The target is a host attachment protein from Roseobacteraceae, possibly a single domain of it, and the starting design is a 79-residue minibinder. Every structure and binding outcome described here is computed, and none has been measured.

Target sequence: MKPVVTWAVLANAEIAHVMKNNGPGKGFVSEAGKTWHADPPLEYSDAAGMGHSSHGHANAAKTRRDPAALAQAKFATFIAAQLAHGYRDRSFDRLILVAAPHMLGLLRAALPDTIKETVMGAVDKDLTKIAPKDLSKHLENIIAA

Starting design: SEAEREREAKMAEIERTMGGIFAKLANASVDDDDLDAVHDEFFRAFQRALDSIEPNEEEVLILLTKKYQEFDKLLDAKR

Predicted starting complex, target first:
Amino acid sequence: MKPVVTWAVLANAEIAHVMKNNGPGKGFVSEAGKTWHADPPLEYSDAAGMGHSSHGHANAAKTRRDPAALAQAKFATFIAAQLAHGYRDRSFDRLILVAAPHMLGLLRAALPDTIKETVMGAVDKDLTKIAPKDLSKHLENIIAA
Amino acid sequence: SEAEREREAKMAEIERTMGGIFAKLANASVDDDDLDAVHDEFFRAFQRALDSIEPNEEEVLILLTKKYQEFDKLLDAKR
């Protein structure tokens, strides 16, 4: 019988990467070539930073049109597309989402319905810096890795 | 404004490009190789469009997300 392949995608606003489980008791390993970085904010350039910004920067993060919020949604959409493509390439059978609550919500909103159906569980923590050997404990209520 | 016209042109190009790919999907056989080829074409077009989104172009992201979800439904129904 072919073992079920599970991907755990670990993401925050700046980085995402995939850890793979190839069946019960196999643990998790990093999936080669499946690490993604958000585009940096447009480098503070001479065009944007000449003189100084006269707009009320103290309030920028509170507006509904925060460029950082769009950038994070864009990154979540990029991640969702990578996951959908990997699924259609037969790279995994089941998906676990690992991200802090707001990023988790963005990922769920971006995933196509067919890929949402592969999601077997989620952990609402930013574990992007966890070592593969430590991930299994955080996922023990979801998968017998 | 010029920014609005550029955004509208970008959205129109997305509609045209994705419409062409949707037509290819409708005409594709149910063979995995044929479906994978159409999916790869969609994925590359999607990535190019996503990369083109400027910080003030939230409506382009909304359109693009909708096109992906539409493509996924069509692909799933084809199988």

The binder lays its second and third helices against a mostly helical face of the target, chiefly the stretch from Leu70 to Arg88. From helix 2, the binder's Phe43, Phe46, Gln47 and Leu50 cover that stretch between Lys74 and His85, while its Asp32 forms a salt bridge with target Arg90. Helix 3 runs alongside, with binder Leu61 near target Leu70, and binder Tyr68, Gln69 and Asp72 around target Pro112. Each candidate is made from the incumbent, the best design so far, and compared with it.

## Candidate 1: E58Y

Glu58, on binder helix 3, rests against target Leu70. With tyrosine in its place, the candidate ranks lower. The ring lies on target Arg65 as well as Leu70, but binder Ile53 loses its backbone hydrogen bond to target Lys74. The added bulk may shift this end of the binder.

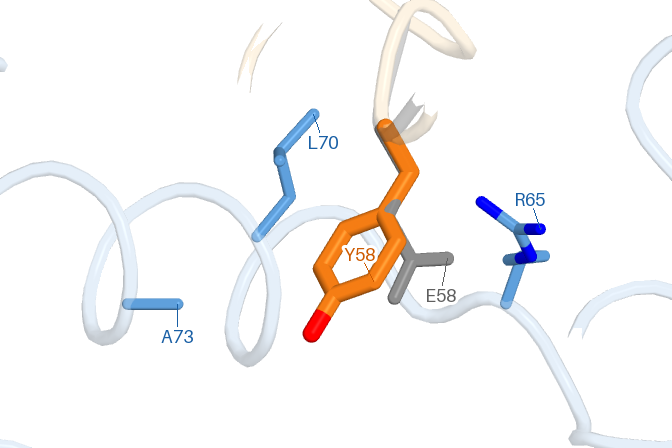
E58Y beside target Arg65, Leu70 and Ala73, with the old binder laid onto the new pose, the old side chain gray, the new one orange and target residues blue. In every panel, a dashed line is a polar contact in that particular model; the description keeps to bonds found in a majority of the models.

## Candidate 2: H39F and E57D

His39 in binder helix 2 sits against target His85 and Arg88, and the binder's loop residue Glu57 only grazes target Leu70. Predicted affinity is essentially unchanged. Phe39 keeps the histidine's partners and Asp57 stays peripheral, as one might expect from exchanging a ring for a ring and an acid for an acid.

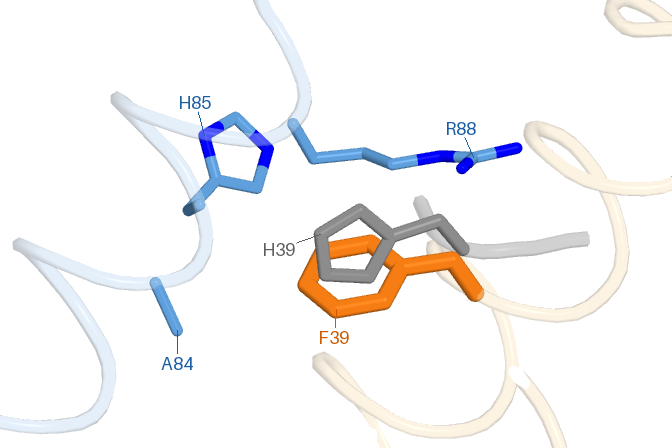
H39F with target Ala84, His85 and Arg88.

## Candidate 3: I53E

Ile53, in the loop after binder helix 2, leans on target Lys74 and hydrogen-bonds to it through the backbone. The glutamate version is a much poorer predicted binder. No reliable pose emerges, so there are no new contacts to read. An acid near a lysine looks attractive, but the isoleucine probably supplies nonpolar packing or holds the loop in shape.

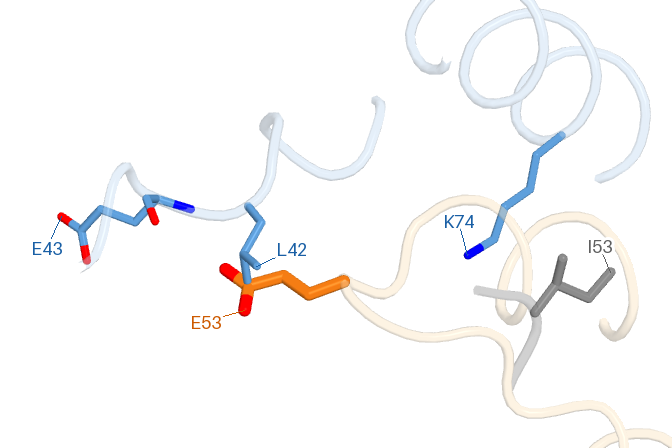
I53E laid onto the earlier design's pose, near target Leu42, Glu43 and Lys74.

## Candidate 4: F43S and L50Q

Both substitutions fall on binder helix 2, where Phe43 covers target Ala81, Gln82 and His85, and Leu50 meets target Lys74, Thr77 and Phe78. Predicted affinity decreases sharply, and the binder cannot be placed with confidence. Removing so much hydrophobic surface is a plausible cause, though the two changes cannot be separated here.

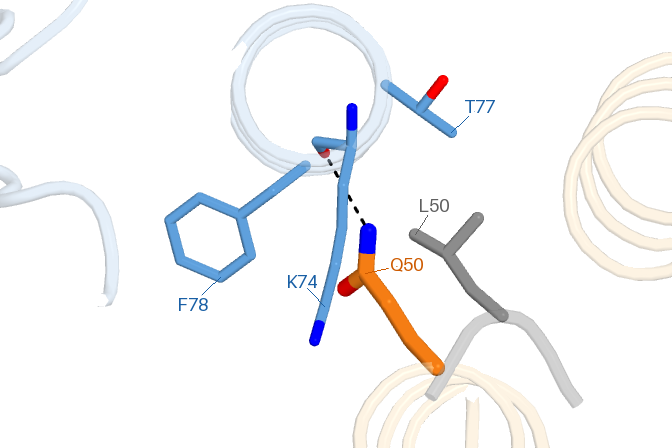
L50Q with target Lys74, Thr77 and Phe78.

## Candidate 5: L61E

Leu61 of binder helix 3 nestles among target Leu70, Ala73, Lys74 and Thr77. The predicted effect of glutamate is strongly negative, and the pose becomes uncertain. These methyl groups and aliphatic chains suit a leucine, whereas a carboxylate would likely shed water with little in return.

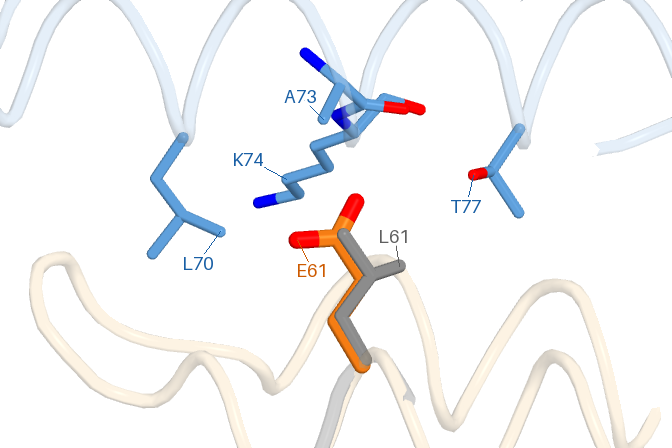
L61E laid onto the earlier design's pose, among target Leu70, Ala73, Lys74 and Thr77.

## Candidate 6: F43E

Glutamate replaces the binder ring that lies over target Ala81, Gln82 and His85. This candidate ranks about level with the incumbent. The new side chain contacts and hydrogen-bonds to target His85 and makes a salt bridge with target Arg88. These polar interactions seem to repay the lost packing, but the incumbent keeps Phe43.

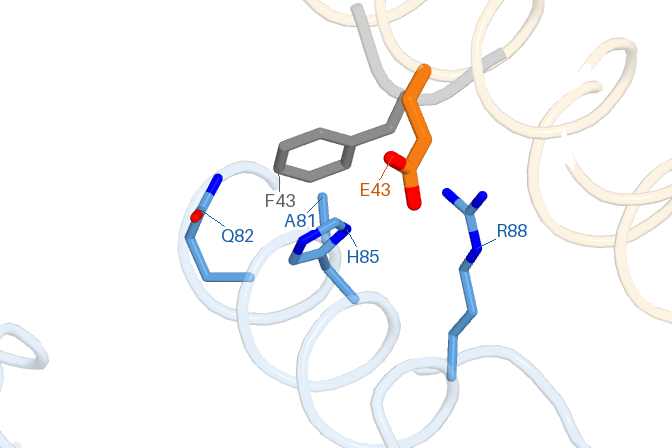
F43E with target Ala81, Gln82, His85 and Arg88.

## Candidate 7: L50F

Binder Leu50, set against target Lys74, Thr77 and Phe78, becomes phenylalanine. Predicted affinity is far lower. The ring reaches the same residues, but binder Phe46 lets go of target Thr77 and binder Leu61 of target Leu70. The larger side chain may be prying its neighbours off the surface.

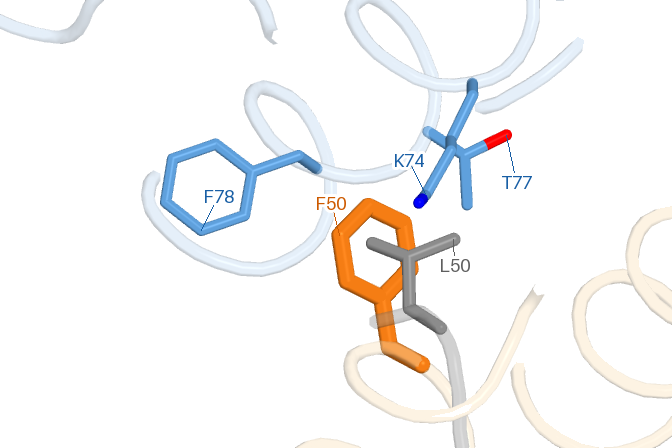
L50F with target Lys74, Thr77 and Phe78.

## Candidate 8: L50S

Serine now takes the place of the same leucine on target Lys74, Thr77 and Phe78. The candidate ranks far lower. Ser50 offers only a backbone hydrogen bond to Lys74, and binder Ile53 loses its own. A small polar side chain presumably leaves the patch unfilled.

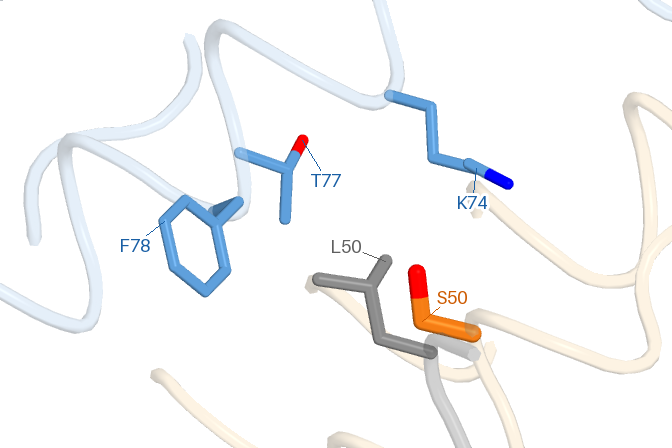
L50S with target Lys74, Thr77 and Phe78.

## Candidate 9: L50I

Isoleucine matches the size and hydrophobicity of the binder leucine touching target Lys74, Thr77 and Phe78. The predicted effect is large and negative. Ile50 keeps those partners and adds a backbone hydrogen bond to Lys74, so the contacts do not explain the result. Branching next to the backbone may suit the helix or the local fit less well.

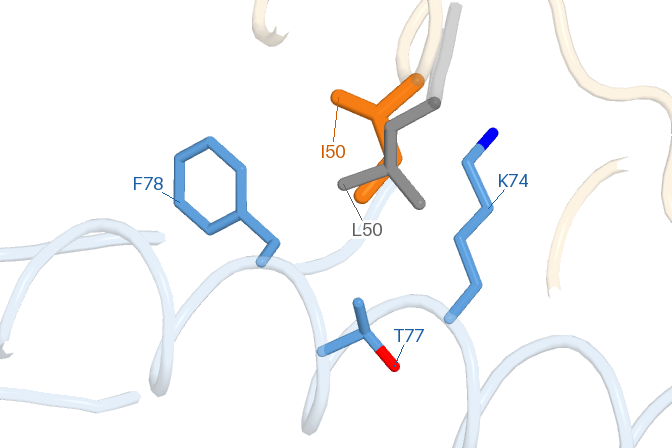
L50I with target Lys74, Thr77 and Phe78.

## Candidate 10: D40I and F43Y

Binder Asp40 hydrogen-bonds to target His85, and binder Phe43 spans target Ala81, Gln82 and His85. Together the substitutions give a poorer predicted binder. Ile40 makes no lasting contact, while Tyr43 touches only Gln82, to which it hydrogen-bonds. Both positions thus give up His85, a possible cause that cannot be assigned to either alone.

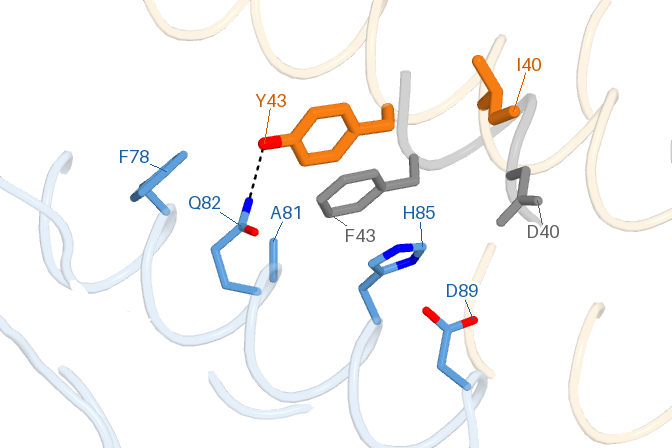
D40I and F43Y with target Phe78, Ala81, Gln82, His85 and Asp89.

## Candidate 11: L61F

Phenylalanine replaces the binder leucine enclosed by target Leu70, Ala73, Lys74 and Thr77. Predicted affinity decreases markedly. The ring misses Leu70 while keeping the rest, and binder Glu58 also parts from Leu70. Taken with L61E, this suggests that the site selects for shape as well as nonpolar character.

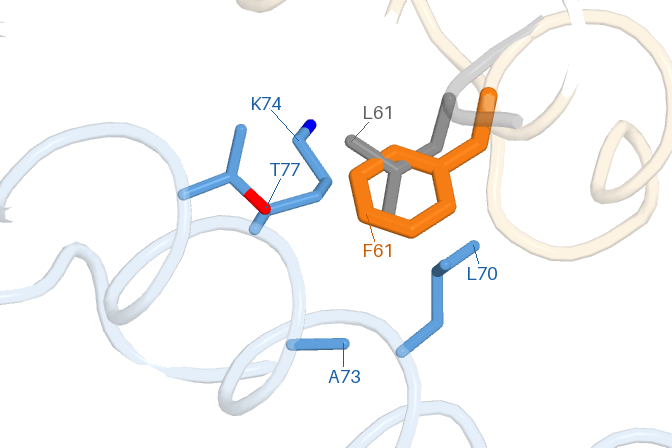
L61F with target Leu70, Ala73, Lys74 and Thr77.

## Candidate 12: Y68F

Tyr68 on binder helix 3 lies against target Ala81, Ala84 and Pro112 and hydrogen-bonds to the backbone of Ala81. Without the hydroxyl, predicted affinity increases. Phe68 keeps that packing and extends it to target Ala80. Nearby, binder Thr65 gains a hydrogen bond to target Thr77 and a contact with Ala110, and binder Gln69 bonds to the Ala110 backbone. A wholly nonpolar ring probably seats better among alanines and proline, outweighing the lost bond. This candidate becomes the incumbent.

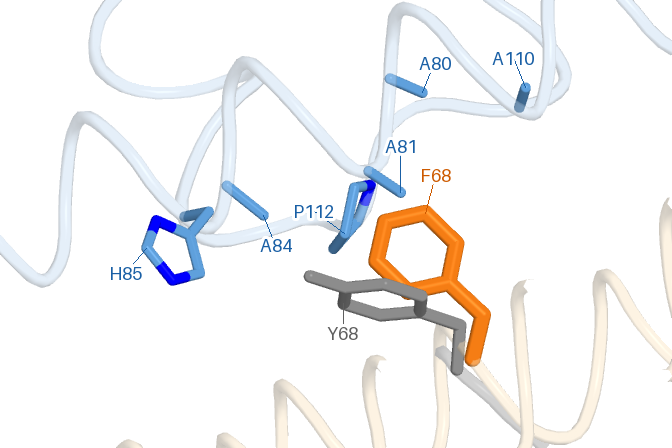
Y68F with target Ala80, Ala81, Ala84, His85, Ala110 and Pro112.

## Candidate 13: L50Q

In the new incumbent, binder Leu50 touches target Lys74 and Phe78. Glutamine, this time as the only substitution, ranks lower. It stays on Lys74 and hydrogen-bonds to its backbone but leaves Phe78, and binder Ile53 loses its backbone bond. The amide appears to be an inadequate replacement for leucine against the aromatic ring.

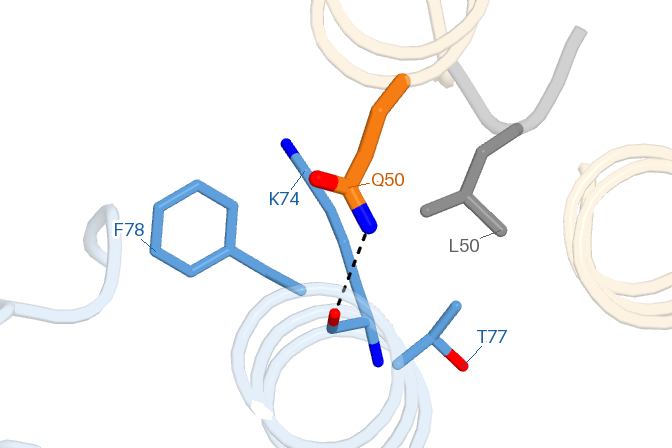
L50Q with target Lys74, Thr77 and Phe78.

## Candidate 14: L50M and Q69S

Binder Leu50 rests on target Lys74 and Phe78, while binder Gln69 hydrogen-bonds to the backbone of target Ala109 and Ala110. The pair has a negative predicted effect. Met50 trades Phe78 for Thr77, and Ser69, probably too short, holds no consistent contact. Either loss could be responsible.

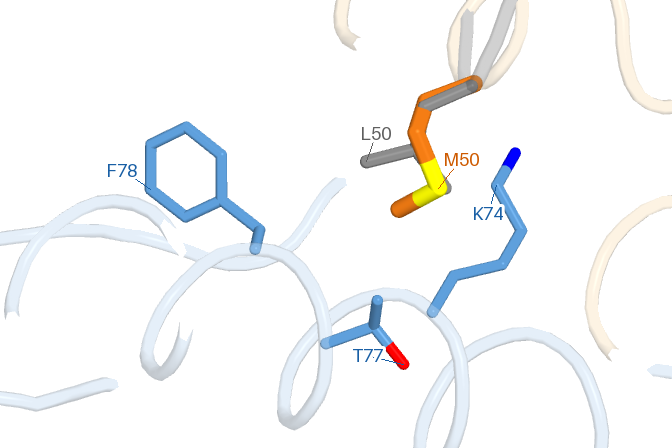
L50M with target Lys74, Thr77 and Phe78, the old binder laid onto the new pose.

## Candidate 15: F46Y and E58D

Phe46 of binder helix 2 sits over target Thr77 and Ala81, and binder Glu58 contacts target Leu70. With both changed, predicted affinity is much lower. Tyr46 keeps the same partners, Asp58 merely brushes target Arg64 and Leu70, and binder Thr65 loses its hold on target Thr77 and Ala110. A hydroxyl buried at position 46 could be costly, as could aspartate's weak helix preference, but neither is tested alone.

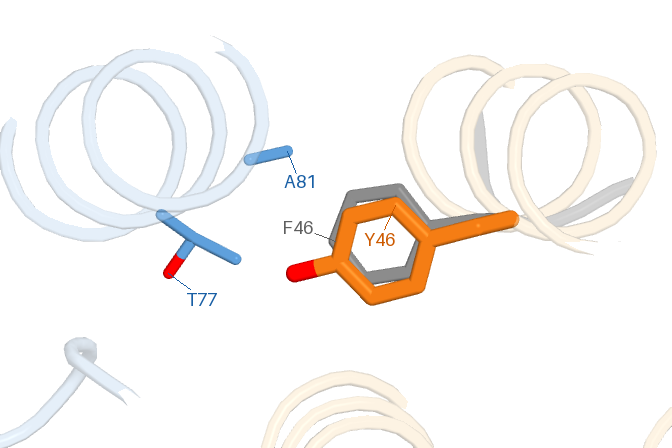
F46Y with target Thr77 and Ala81.

## Candidate 16: H39F and E58A

Binder His39 lies against target His85 and Arg88, and binder Glu58 against target Leu70. The candidate is a better predicted binder. Phe39 adds target Ala84 to the histidine's contacts, while Ala58 makes only faint contact with Leu70. Binder Leu50 regains target Thr77 and binder Asp72 bonds to the backbone of target Asp113, although binder Thr65 loses its contacts.

Broader packing at 39 and a small, helix-favoring residue at 58 could both help. H39F made no clear difference when paired with E57D, but the background has since changed, so neither substitution can take the credit. Both join Y68F in the new incumbent.

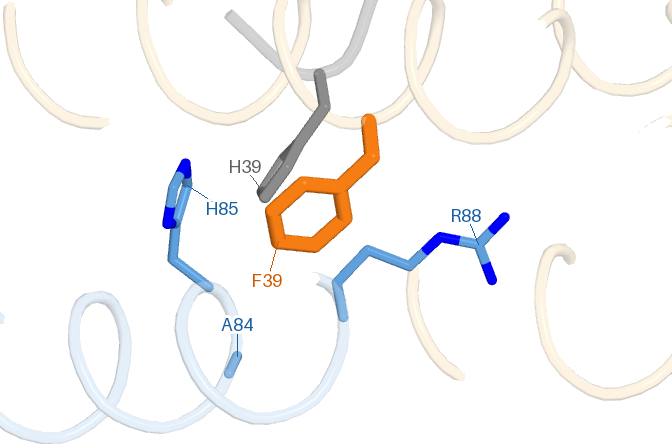
H39F with target Ala84, His85 and Arg88.

## Candidate 17: N56D

Asn56, in the binder loop before helix 3, has no regular partner on the target. Aspartate leaves predicted affinity about where it was. It skims target Arg65 and Leo70's edge of the site without forming a salt bridge, probably too loosely to matter.

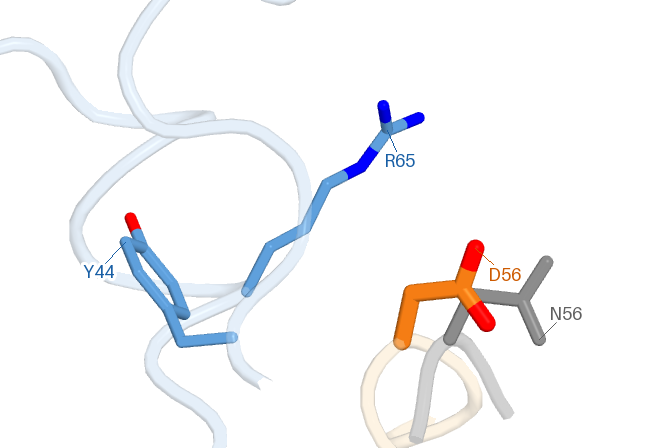
N56D with target Tyr44 and Arg65.

## Candidate 18: F22I and Q47L

Phe22 in binder helix 1 makes no sustained target contact, while binder Gln47 leans on target Phe78. The predicted effect is roughly neutral. Ile22 stays off the interface and Leu47 keeps Phe78, while the salt bridge from binder Asp32 to target Arg90 disappears. Position 47 seems to accept either side chain, unless opposing effects cancel.

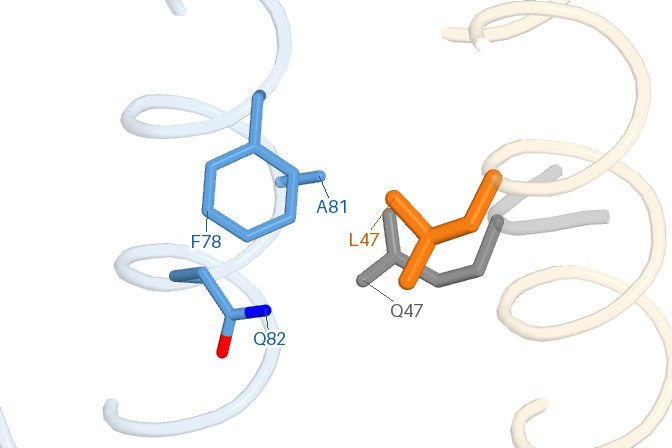
Q47L with target Phe78, Ala81 and Gln82.

## Candidate 19: L50E

Glutamate replaces binder Leu50, which in this incumbent touches target Lys74, Thr77 and Phe78. The candidate ranks lower. Glu50 stays against Lys74 and Phe78 and hydrogen-bonds to the Phe78 backbone, but loses Thr77 and forms no salt bridge with the lysine. The site seems to use that lysine mainly as a packing surface.

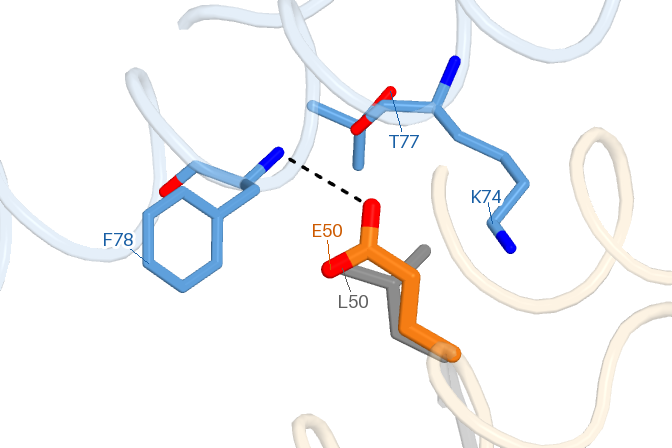
L50E with target Lys74, Thr77 and Phe78.

## What this target wants

The best design is candidate 16, which carries H39F, E58A and Y68F. It ranks far higher than the starting design, and its interface is predicted with confidence.

Final design: SEAEREREAKMAEIERTMGGIFAKLANASVDDDDLDAVFDEFFRAFQRALDSIEPNEAEVLILLTKKFQEFDKLLDAKR

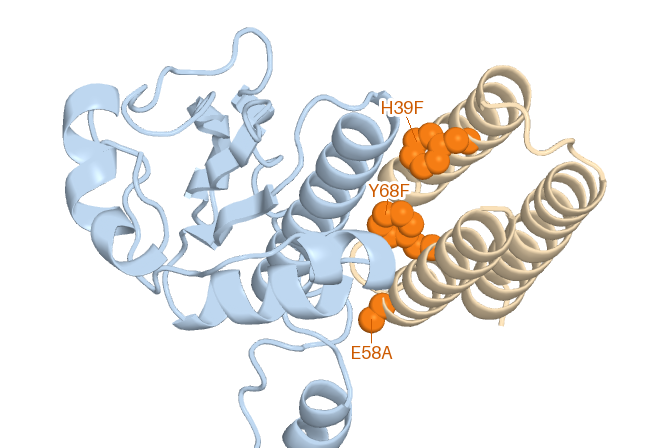
The whole final complex, with the target pale blue, the binder pale orange and the side chains that differ from the start as orange spheres.

The predictions favor a closely fitted nonpolar core along the target helix. Binder positions 50 and 61 prefer leucine, the first against target Lys74, Thr77 and Phe78, the second against target Leu70, Ala73, Lys74 and Thr77. Every replacement tried at either position ranks lower, including hydrophobic ones. Binder Ile53 is also worth keeping, and position 68 prefers phenylalanine to tyrosine among target Ala80, Ala81, Ala84 and Pro112. The best design also has Phe39 over target Ala84, His85 and Arg88, Phe46 over target Thr77 and Ala81, and a small Ala58, though these choices are never isolated.

Polar groups fit around this core. In the final model, binder Asp32 and Asp36 pair with target Arg90 and Arg88 respectively, and binder Gln69 and Asp72 hydrogen-bond to the target backbone around Pro112. Binder position 43, within reach of target His85 and Arg88, accepts glutamate about as well as phenylalanine, and positions 47, 56 and 57 appear tolerant of the changes tried.

The predictions argue against glutamate at binder positions 50, 53 and 61, despite the nearby target Lys74, and against aromatic bulk at 50, 58 and 61. At the centre of this interface, they favor a snug nonpolar fit over an extra hydrogen bond.